Researcher: The target is an AraC family ligand binding domain-containing protein from Lentzea.

Target sequence: MTDLRPVVTASSEAAELPFLATTHRVLVPAAATGGALSALDAGIVPTGFAPPLHQHLSEHELFIVASGAVRFVAGDVTQVVEGSGMAFLPAREAHSFQVLHDAQMYVLTVPSGLALAGNYERFVMAVSALSGAAAPTDEELFGRLATLGAQHDIPIVGPPPQMQESA

Starting minibinder: MRLLGVGFLRSMRLLAHFEFEDDDDRGEAVLYRINGFYVAFFFDEDGDVYVVVLADDDDDEDEDDVFDRLYEFYRRAKRR

The two are predicted to dock like this:
């Protein structure tokens, strides 16, 4: 019998996880919900950031944009969230985004099937552990991210979105 | 406005989004029900975020009562 307790996290007090151009923080560890959900503070994601096109094999993903502007891309759908809003990306939906104006973002994941949540959370932790290594070239970093992603059921399936930024 | 490609599964539902204010604090709150949990984000005026998660263990519980419980956890964390 799992005796689940309330979780209360002030993001400013959560441990920092350097993650690419951002600093993530775990707000709700998957373990604290019996694997039913995981929630991360992605921090302020800088203008121009765009990850490669990827998908999550076992988790549905909810992005929360609290400020700034983010263009989400999934298949043929492109939508911009300005100010505040949300984007829901089901498991196995290939997607990416580009930050148009520095954006405070949160990422929540839940299981899409029988597996438990936490793959994205653990991926972030694994990438964070790379921050102590010598600075890799962009090509080397991409390869490491692709390897870690695959190990956490987050395959890269294409390049970052092609953006026509008016600068 | 319609957000194509952005949506909710039955296991994820936005319940409320509102501003709050009391004597010592003001901000915004967003309440979700996600996969058997209530999840509240409290954004205070100083730019801090607090996340409160409670298990949904009472099918008859009024959403206003759930929010009151979530808010009390937020208030306690804020006051420390």
């Amino acid at each position: 019998m799992t005796d689940l307790r309330p979780v209360v996290t002030a993001s400013s007090e959560a441990a920092e996880l350097p993650f690419l151009a951002t600093t993530h923080r775990v707000l709700v560890p998957a373990a604290a919900t019996g694997g039913a959900l995981s929630a991360l503070d992605a921090g302020i994601v800088p203008t121009g950031f765009a990850p490669p096109l990827h998908q999550h094999l076992s988790e549905h993903e909810l992005f929360i944009v609290a400020s700034g502007a983010v263009r989400f891309v999934a298949g043929d759908v492109t939508q911009v969230v300005e100010g505040s809003g949300m984007a829901f990306l089901p498991a196995r939906e290939a997607h990416s985004f580009q930050v148009l104006h520095d954006a405070q973002m949160y990422v929540l994941t839940v299981p899409s099937g029988l597996a438990l949540a936490g793959n994205y959370e653990r991926f972030v932790m694994a990438v964070s552990a790379l921050s102590g290594a010598a600075a890799p070239t962009d090509e080397e970093l991409f390869g490491r991210l692709a390897t870690l992603g695959a190990q956490h059921d987050i395959p890269i399936v294409g390049p970052p979105p092609q953006m026509q930024e008016s600068a | 406005m319609r957000l194509l490609g952005v949506g909710f599964l039955r296991s994820m539902r936005l319940l409320a989004h509102f501003e709050f204010e009391d004597d010592d604090d003001r901000g915004e709150a967003v309440l979700y029900r996600i996969n058997g949990f209530y999840v509240a984000f409290f954004f205070d005026e100083d730019g801090d975020v607090y996340v409160v998660v409670l298990a949904d263990d009472d099918d008859d519980e009024d959403e206003d009562d759930v929010f009151d419980r979530l808010y009390e956890f937020y208030r306690r964390a804020k006051r420390r």

Modeller: Every structure and outcome here comes from a computed prediction of the interface, not from measurement.

Researcher: The first round changes the binder by Val6Phe and Phe43Tyr. Loop residue Val6 grazes target Phe88, and Phe43, in strand 3, rests on target Ala66 and Tyr106. What happens?

Modeller: The design ranks far lower, with no reliable pose. Extra bulk or a buried hydroxyl could be responsible, but the changes cannot be separated.

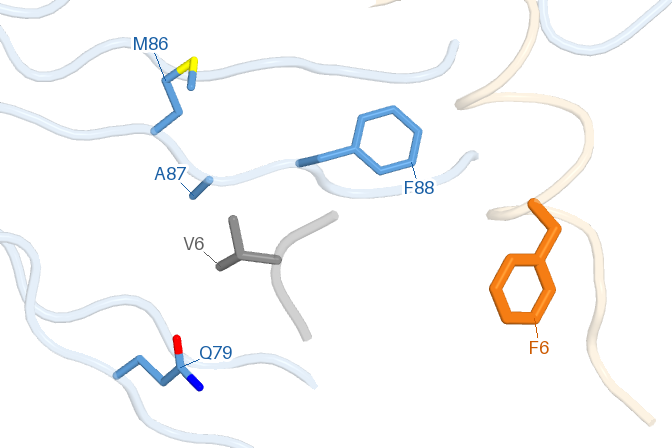
Val6Phe is overlaid on the earlier pose near target Met86 and Phe88, with the old side chain gray, the new one orange and target residues blue. Here and below, any dashes link polar atoms that lie close in one sampled model; the description keeps to bonds found in a majority of the models.

Researcher: What about Leu9Ala with Asn35Arg, both in loops? Leu9 touches target His60 and Phe88, while Asn35 hydrogen-bonds to the backbone of target Ala36.

Modeller: A large predicted loss, so the starting design remains the reference. The binder's placement becomes uncertain, and either change could be the cause.

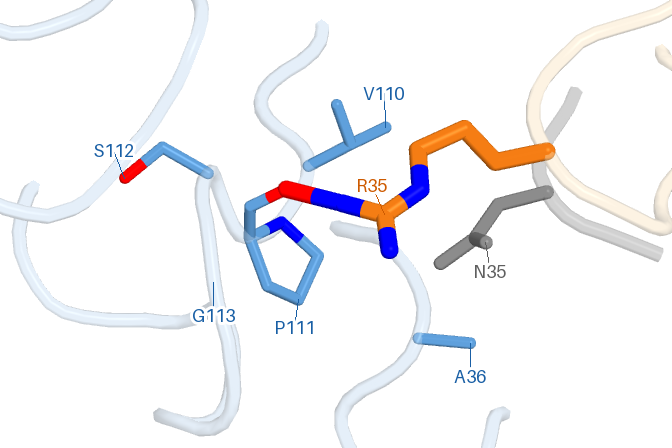
Asn35Arg is shown near target Ala36, Val110 and Pro111.

Researcher: And Asp48Glu, in strand 4? The aspartate only brushes target Ser12.

Modeller: It ranks higher and becomes the reference. Glu48 lies against target Ser12 and hydrogen-bonds to its backbone and side chain. The extra methylene probably brings the same charge within reach.

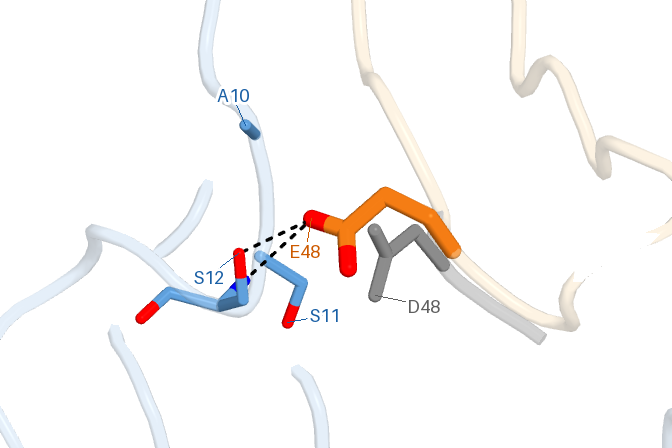
Asp48Glu is shown beside target Ala10, Ser11 and Ser12.

Researcher: What does Asn35Leu do alone, replacing the amide that bonds to target Ala36?

Modeller: The calculation strongly disfavors it and finds no dependable pose. A purely nonpolar side chain may be a poor neighbor for the target's backbone here.

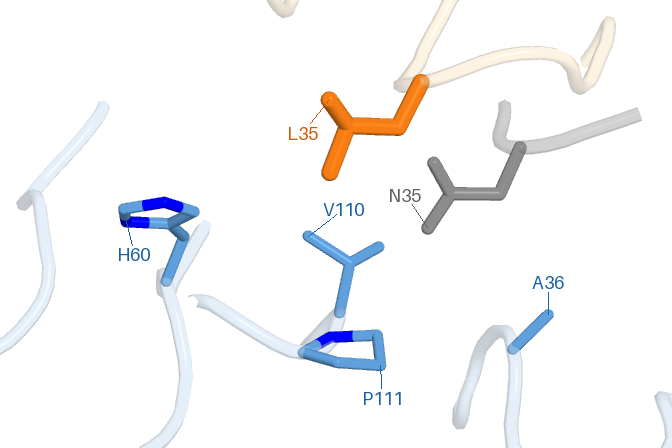
Asn35Leu is shown with target Ala36, His60, Val110 and Pro111.

Researcher: Next, Leu9Pro with Ala77His. In this reference Leu9 has no consistent contact, and Ala77, in the helix, just reaches target Val8.

Modeller: A predicted gain, and both are kept. Pro9 meets target His60 and Phe88, while His77 touches target Val8 and hydrogen-bonds to target Glu13. Binder Leu4 also gains a backbone bond with target Phe88. Proline may steady the loop and histidine may bridge a gap, but neither can take sole credit.

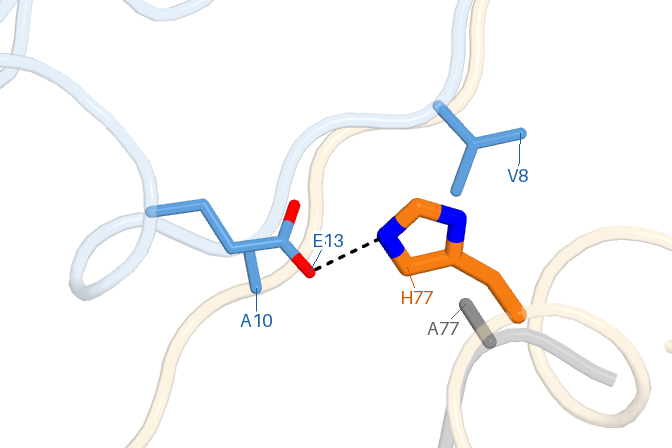
Ala77His is shown near target Val8, Ala10 and Glu13.

Researcher: How about Glu48Lys? The glutamate now touches target Ala10 and hydrogen-bonds to target Ser11 and Ser12.

Modeller: By the model, that is far less likely to bind, and no trustworthy pose emerges. Lysine reverses the charge and cannot accept hydrogen bonds as a carboxylate does, which plausibly explains it.

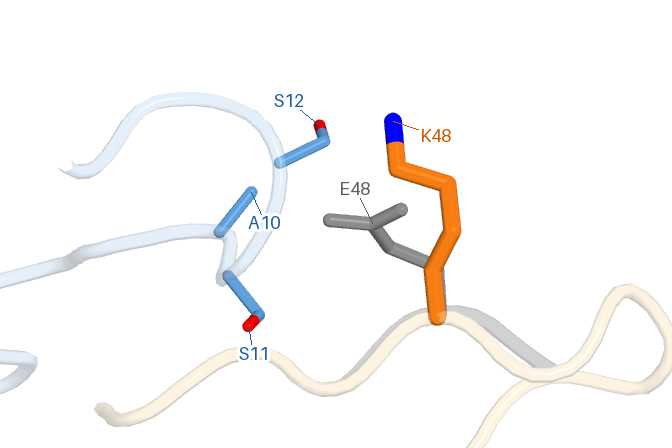
Glu48Lys is overlaid on the earlier pose beside target Ala10, Ser11 and Ser12.

Researcher: Then Phe8Ser with Val51Phe? Loop residue Phe8 contacts target Leu62 and Phe88. Val51, in strand 4, pairs its backbone with target Thr9 and sits against target Leu27 and Val28.

Modeller: The pair ranks far lower, with no convincing placement. Serine may give up hydrophobic contact, phenylalanine may crowd the strand pairing, or both.

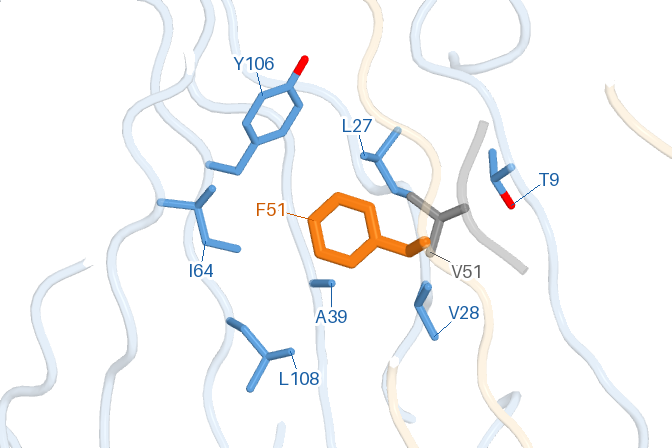
Val51Phe is shown among target residues including Thr9, Leu27 and Val28.

Researcher: What of Gly5Ala with Tyr32Phe? Loop residue Gly5 skims target Phe88, and Tyr32, in strand 2, covers target Leu62, Ile64 and Met86.

Modeller: The calculation favors this pair, making it the reference. Ala5 still makes little contact, while Phe32 keeps those partners and adds target Leu108. Binder Glu28 gains a hydrogen bond to target Ser84, and binder Met12 leaves target Phe88. Dropping the hydroxyl probably suits this hydrophobic patch, though Ala5 may contribute.

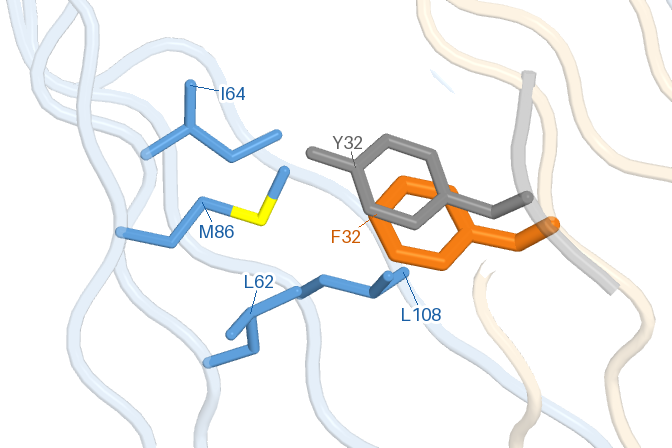
Tyr32Phe is shown against target Leu62, Ile64, Met86 and Leu108.

Researcher: And Ser11Asn? This loop serine lightly touches target Val110 and Pro111.

Modeller: It ranks about level, so the reference stands. Asn11 hydrogen-bonds to the backbone of target Pro111, perhaps merely replacing a bond to water.

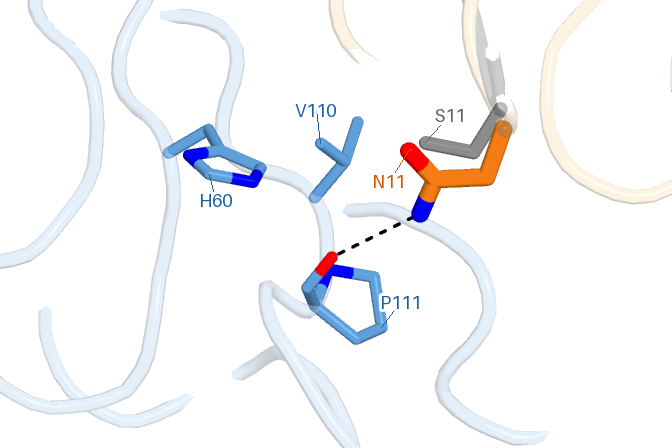
Ser11Asn is shown near target His60, Val110 and Pro111.

Researcher: In the same loop, what about Gly7Glu? The glycine has only glancing contact with target Phe88.

Modeller: The prediction hardly moves, and glycine stays. Glutamate's contact is just as faint, suggesting a peripheral position.

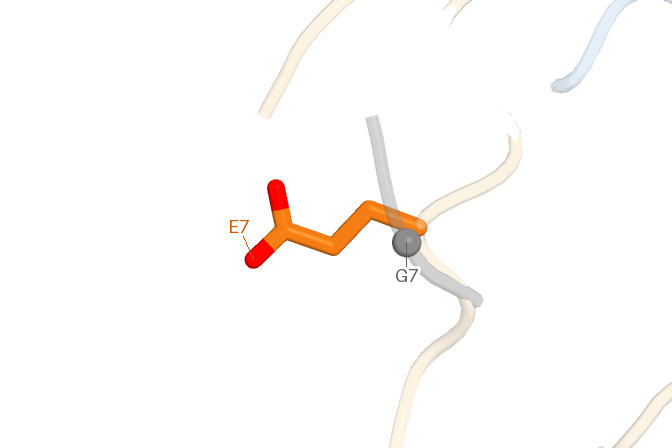
Gly7Glu is shown with no target residue close enough to draw.

Researcher: Now Arg2Lys with Phe8Leu. Loop residue Arg2 has no regular partner, while Phe8 leans on target Leu62 and Phe88.

Modeller: The ranking is essentially unchanged, and neither is kept. Lys2 makes backbone bonds with target Ser84 and Met86, Leu8 retains only target Phe88, and binder Met12 reaches target Leu108. These shifts may cancel.

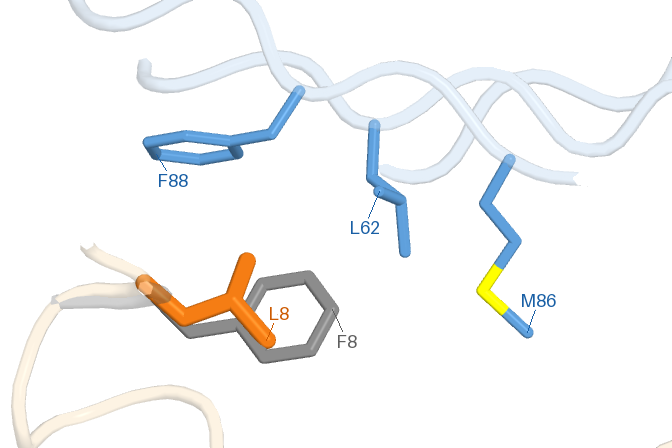
Phe8Leu is shown with target Leu62, Met86 and Phe88.

Researcher: What about Asn35Met with Glu48Phe? Asn35 bonds to target Ala36, and Glu48 to target Ser11 and Ser12.

Modeller: The predicted loss is large, and the pose is unresolved. Both changes remove hydrogen-bonding groups, a likely cause, though their shares are unknown.

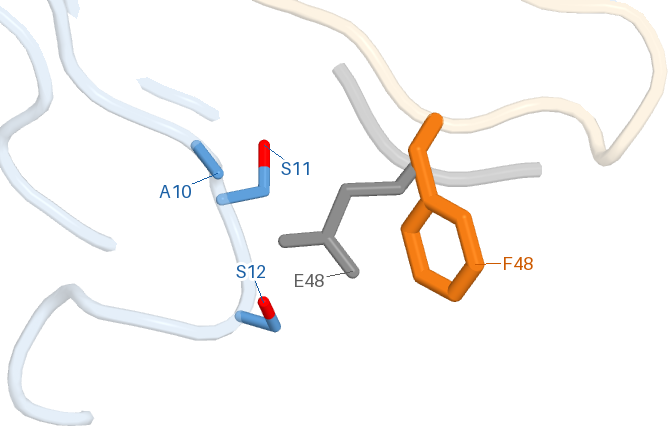
Glu48Phe is shown beside target Ala10, Ser11 and Ser12.

Researcher: Suppose Arg2Lys comes with Asn35His. Again, Arg2 lacks a lasting contact and Asn35 bonds to target Ala36.

Modeller: That is about as likely to bind, by the model, and the reference holds. Lys2 forms a backbone bond with target Met86, while His35 only grazes target Ala36. The Asn35 bond therefore seems dispensable here. Histidine's polar ring may be an adequate substitute, or Lys2 may compensate.

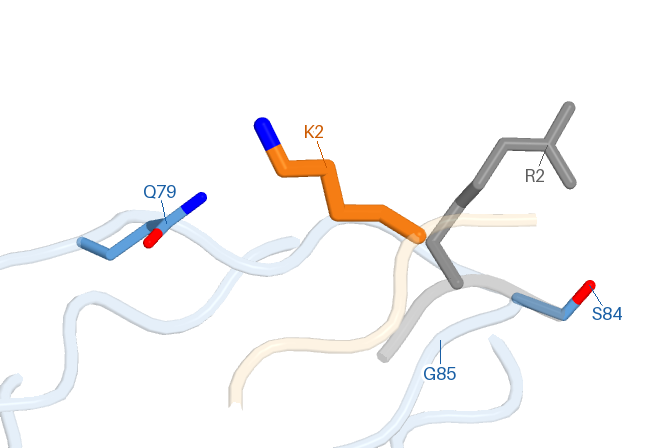
Arg2Lys is shown near target Gln79, Ser84 and Gly85.

Researcher: And Val30Ile with Val39Thr? Val30, in strand 2, touches target Met86, and Val39, in strand 3, touches target Leu37.

Modeller: The calculation has no real preference, so both valines stay. Ile30 additionally reaches target Ile64, while the more polar Thr39 nearly loses target Leu37, possibly an even trade.

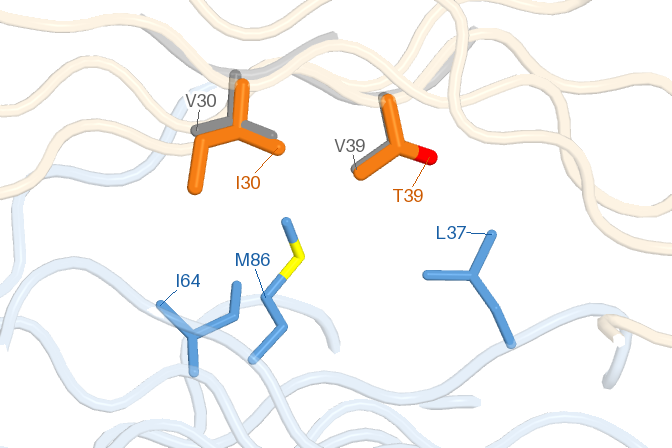
Val30Ile and Val39Thr are shown with target Leu37, Ile64 and Met86.

Researcher: How do Glu28Asp and Phe32Ile fare in strand 2? Glu28 bonds to target Ser84, and Phe32 spans target Leu62, Ile64, Met86 and Leu108.

Modeller: They rank lower and are dropped. Asp28 loses its bond, Ile32 keeps only target Met86, and neighboring contacts rearrange. Both replacements may simply lack reach.

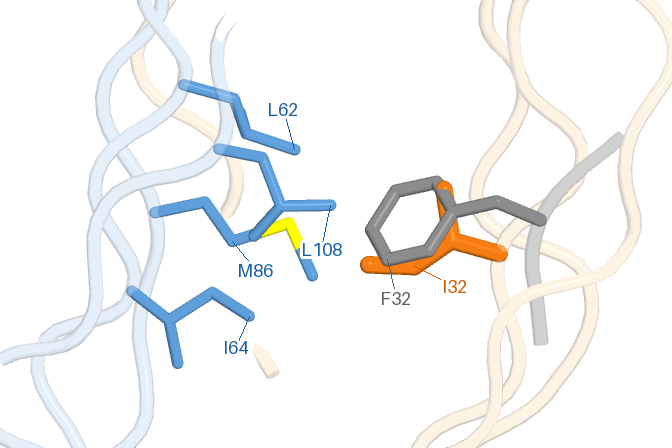
Phe32Ile is shown against target Leu62, Ile64, Met86 and Leu108.

Researcher: What about Phe8Tyr with Val51Leu? Phe8 meets target Leu62 and Phe88, and Val51 meets target Thr9, Leu27 and Val28.

Modeller: A predicted loss, leaving the reference in place. Tyr8 loses target Leu62. Leu51 keeps its contacts, but binder Val53 no longer nestles against target Val7. The hydroxyl may suit its patch poorly, or leucine may nudge the strand.

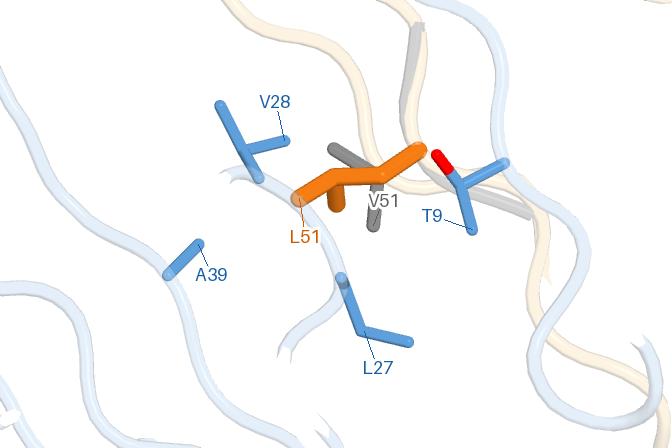
Val51Leu is shown with target Thr9, Leu27, Val28 and Ala39.

Researcher: And Ser11Thr, where the serine brushes target Val110 and Pro111?

Modeller: It ranks much the same and is not kept. Thr11 has no persistent contact, so this position probably contributes little.

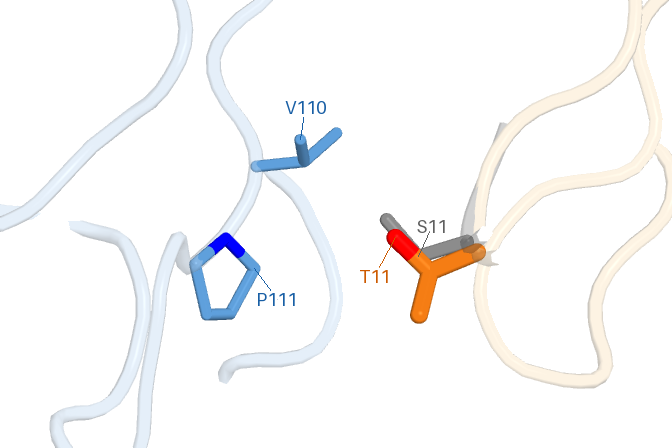
Ser11Thr is shown near target Val110 and Pro111.

Researcher: Which design is best overall?

Modeller: The one carrying Gly5Ala, Leu9Pro, Tyr32Phe, Asp48Glu and Ala77His. It ranks far higher than the start, with a confidently predicted interface.

Final sequence: MRLLAVGFPRSMRLLAHFEFEDDDDRGEAVLFRINGFYVAFFFDEDGEVYVVVLADDDDDEDEDDVFDRLYEFYRRHKRR

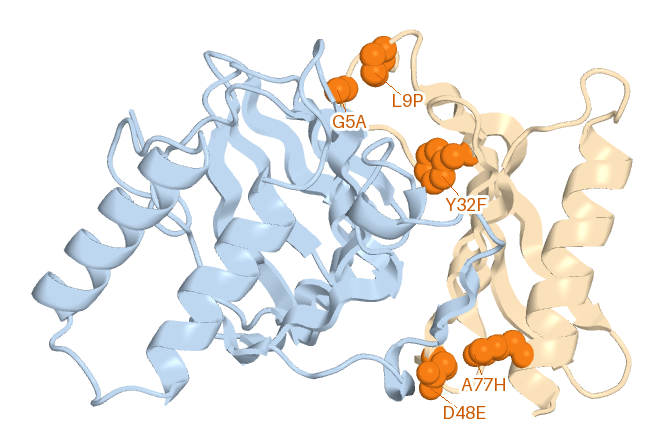
The final complex shows the target in pale blue, the binder in pale orange and side chains that differ from the start as orange spheres.

Researcher: So what does this target want from a binder?

Modeller: The predictions favor a paired strand beside a broad hydrophobic face. Binder Val49, Val51 and Val53 make backbone bonds with target Ser11, Thr9 and Val7. Binder Phe8, Phe32 and Phe37 cover nonpolar patches around target Phe88, Ile64 and Leu37, respectively, and binder Phe73 covers target Pro6 and Val8.

Among the binder's polar positions, the clearest preference is for glutamate at 48, long enough to reach target Ser11 and Ser12. Position 35 appears to suit asparagine or perhaps histidine. Binder Pro9 and His77 are favored as a pair, while the changes at 7 and 11 make little difference.

The calculation disfavors lysine at binder position 48 and leucine at 35. With less certainty, because the changes come in pairs, it also argues against enlarging Val51 or giving up the plain aromatic rings at 8 and 32.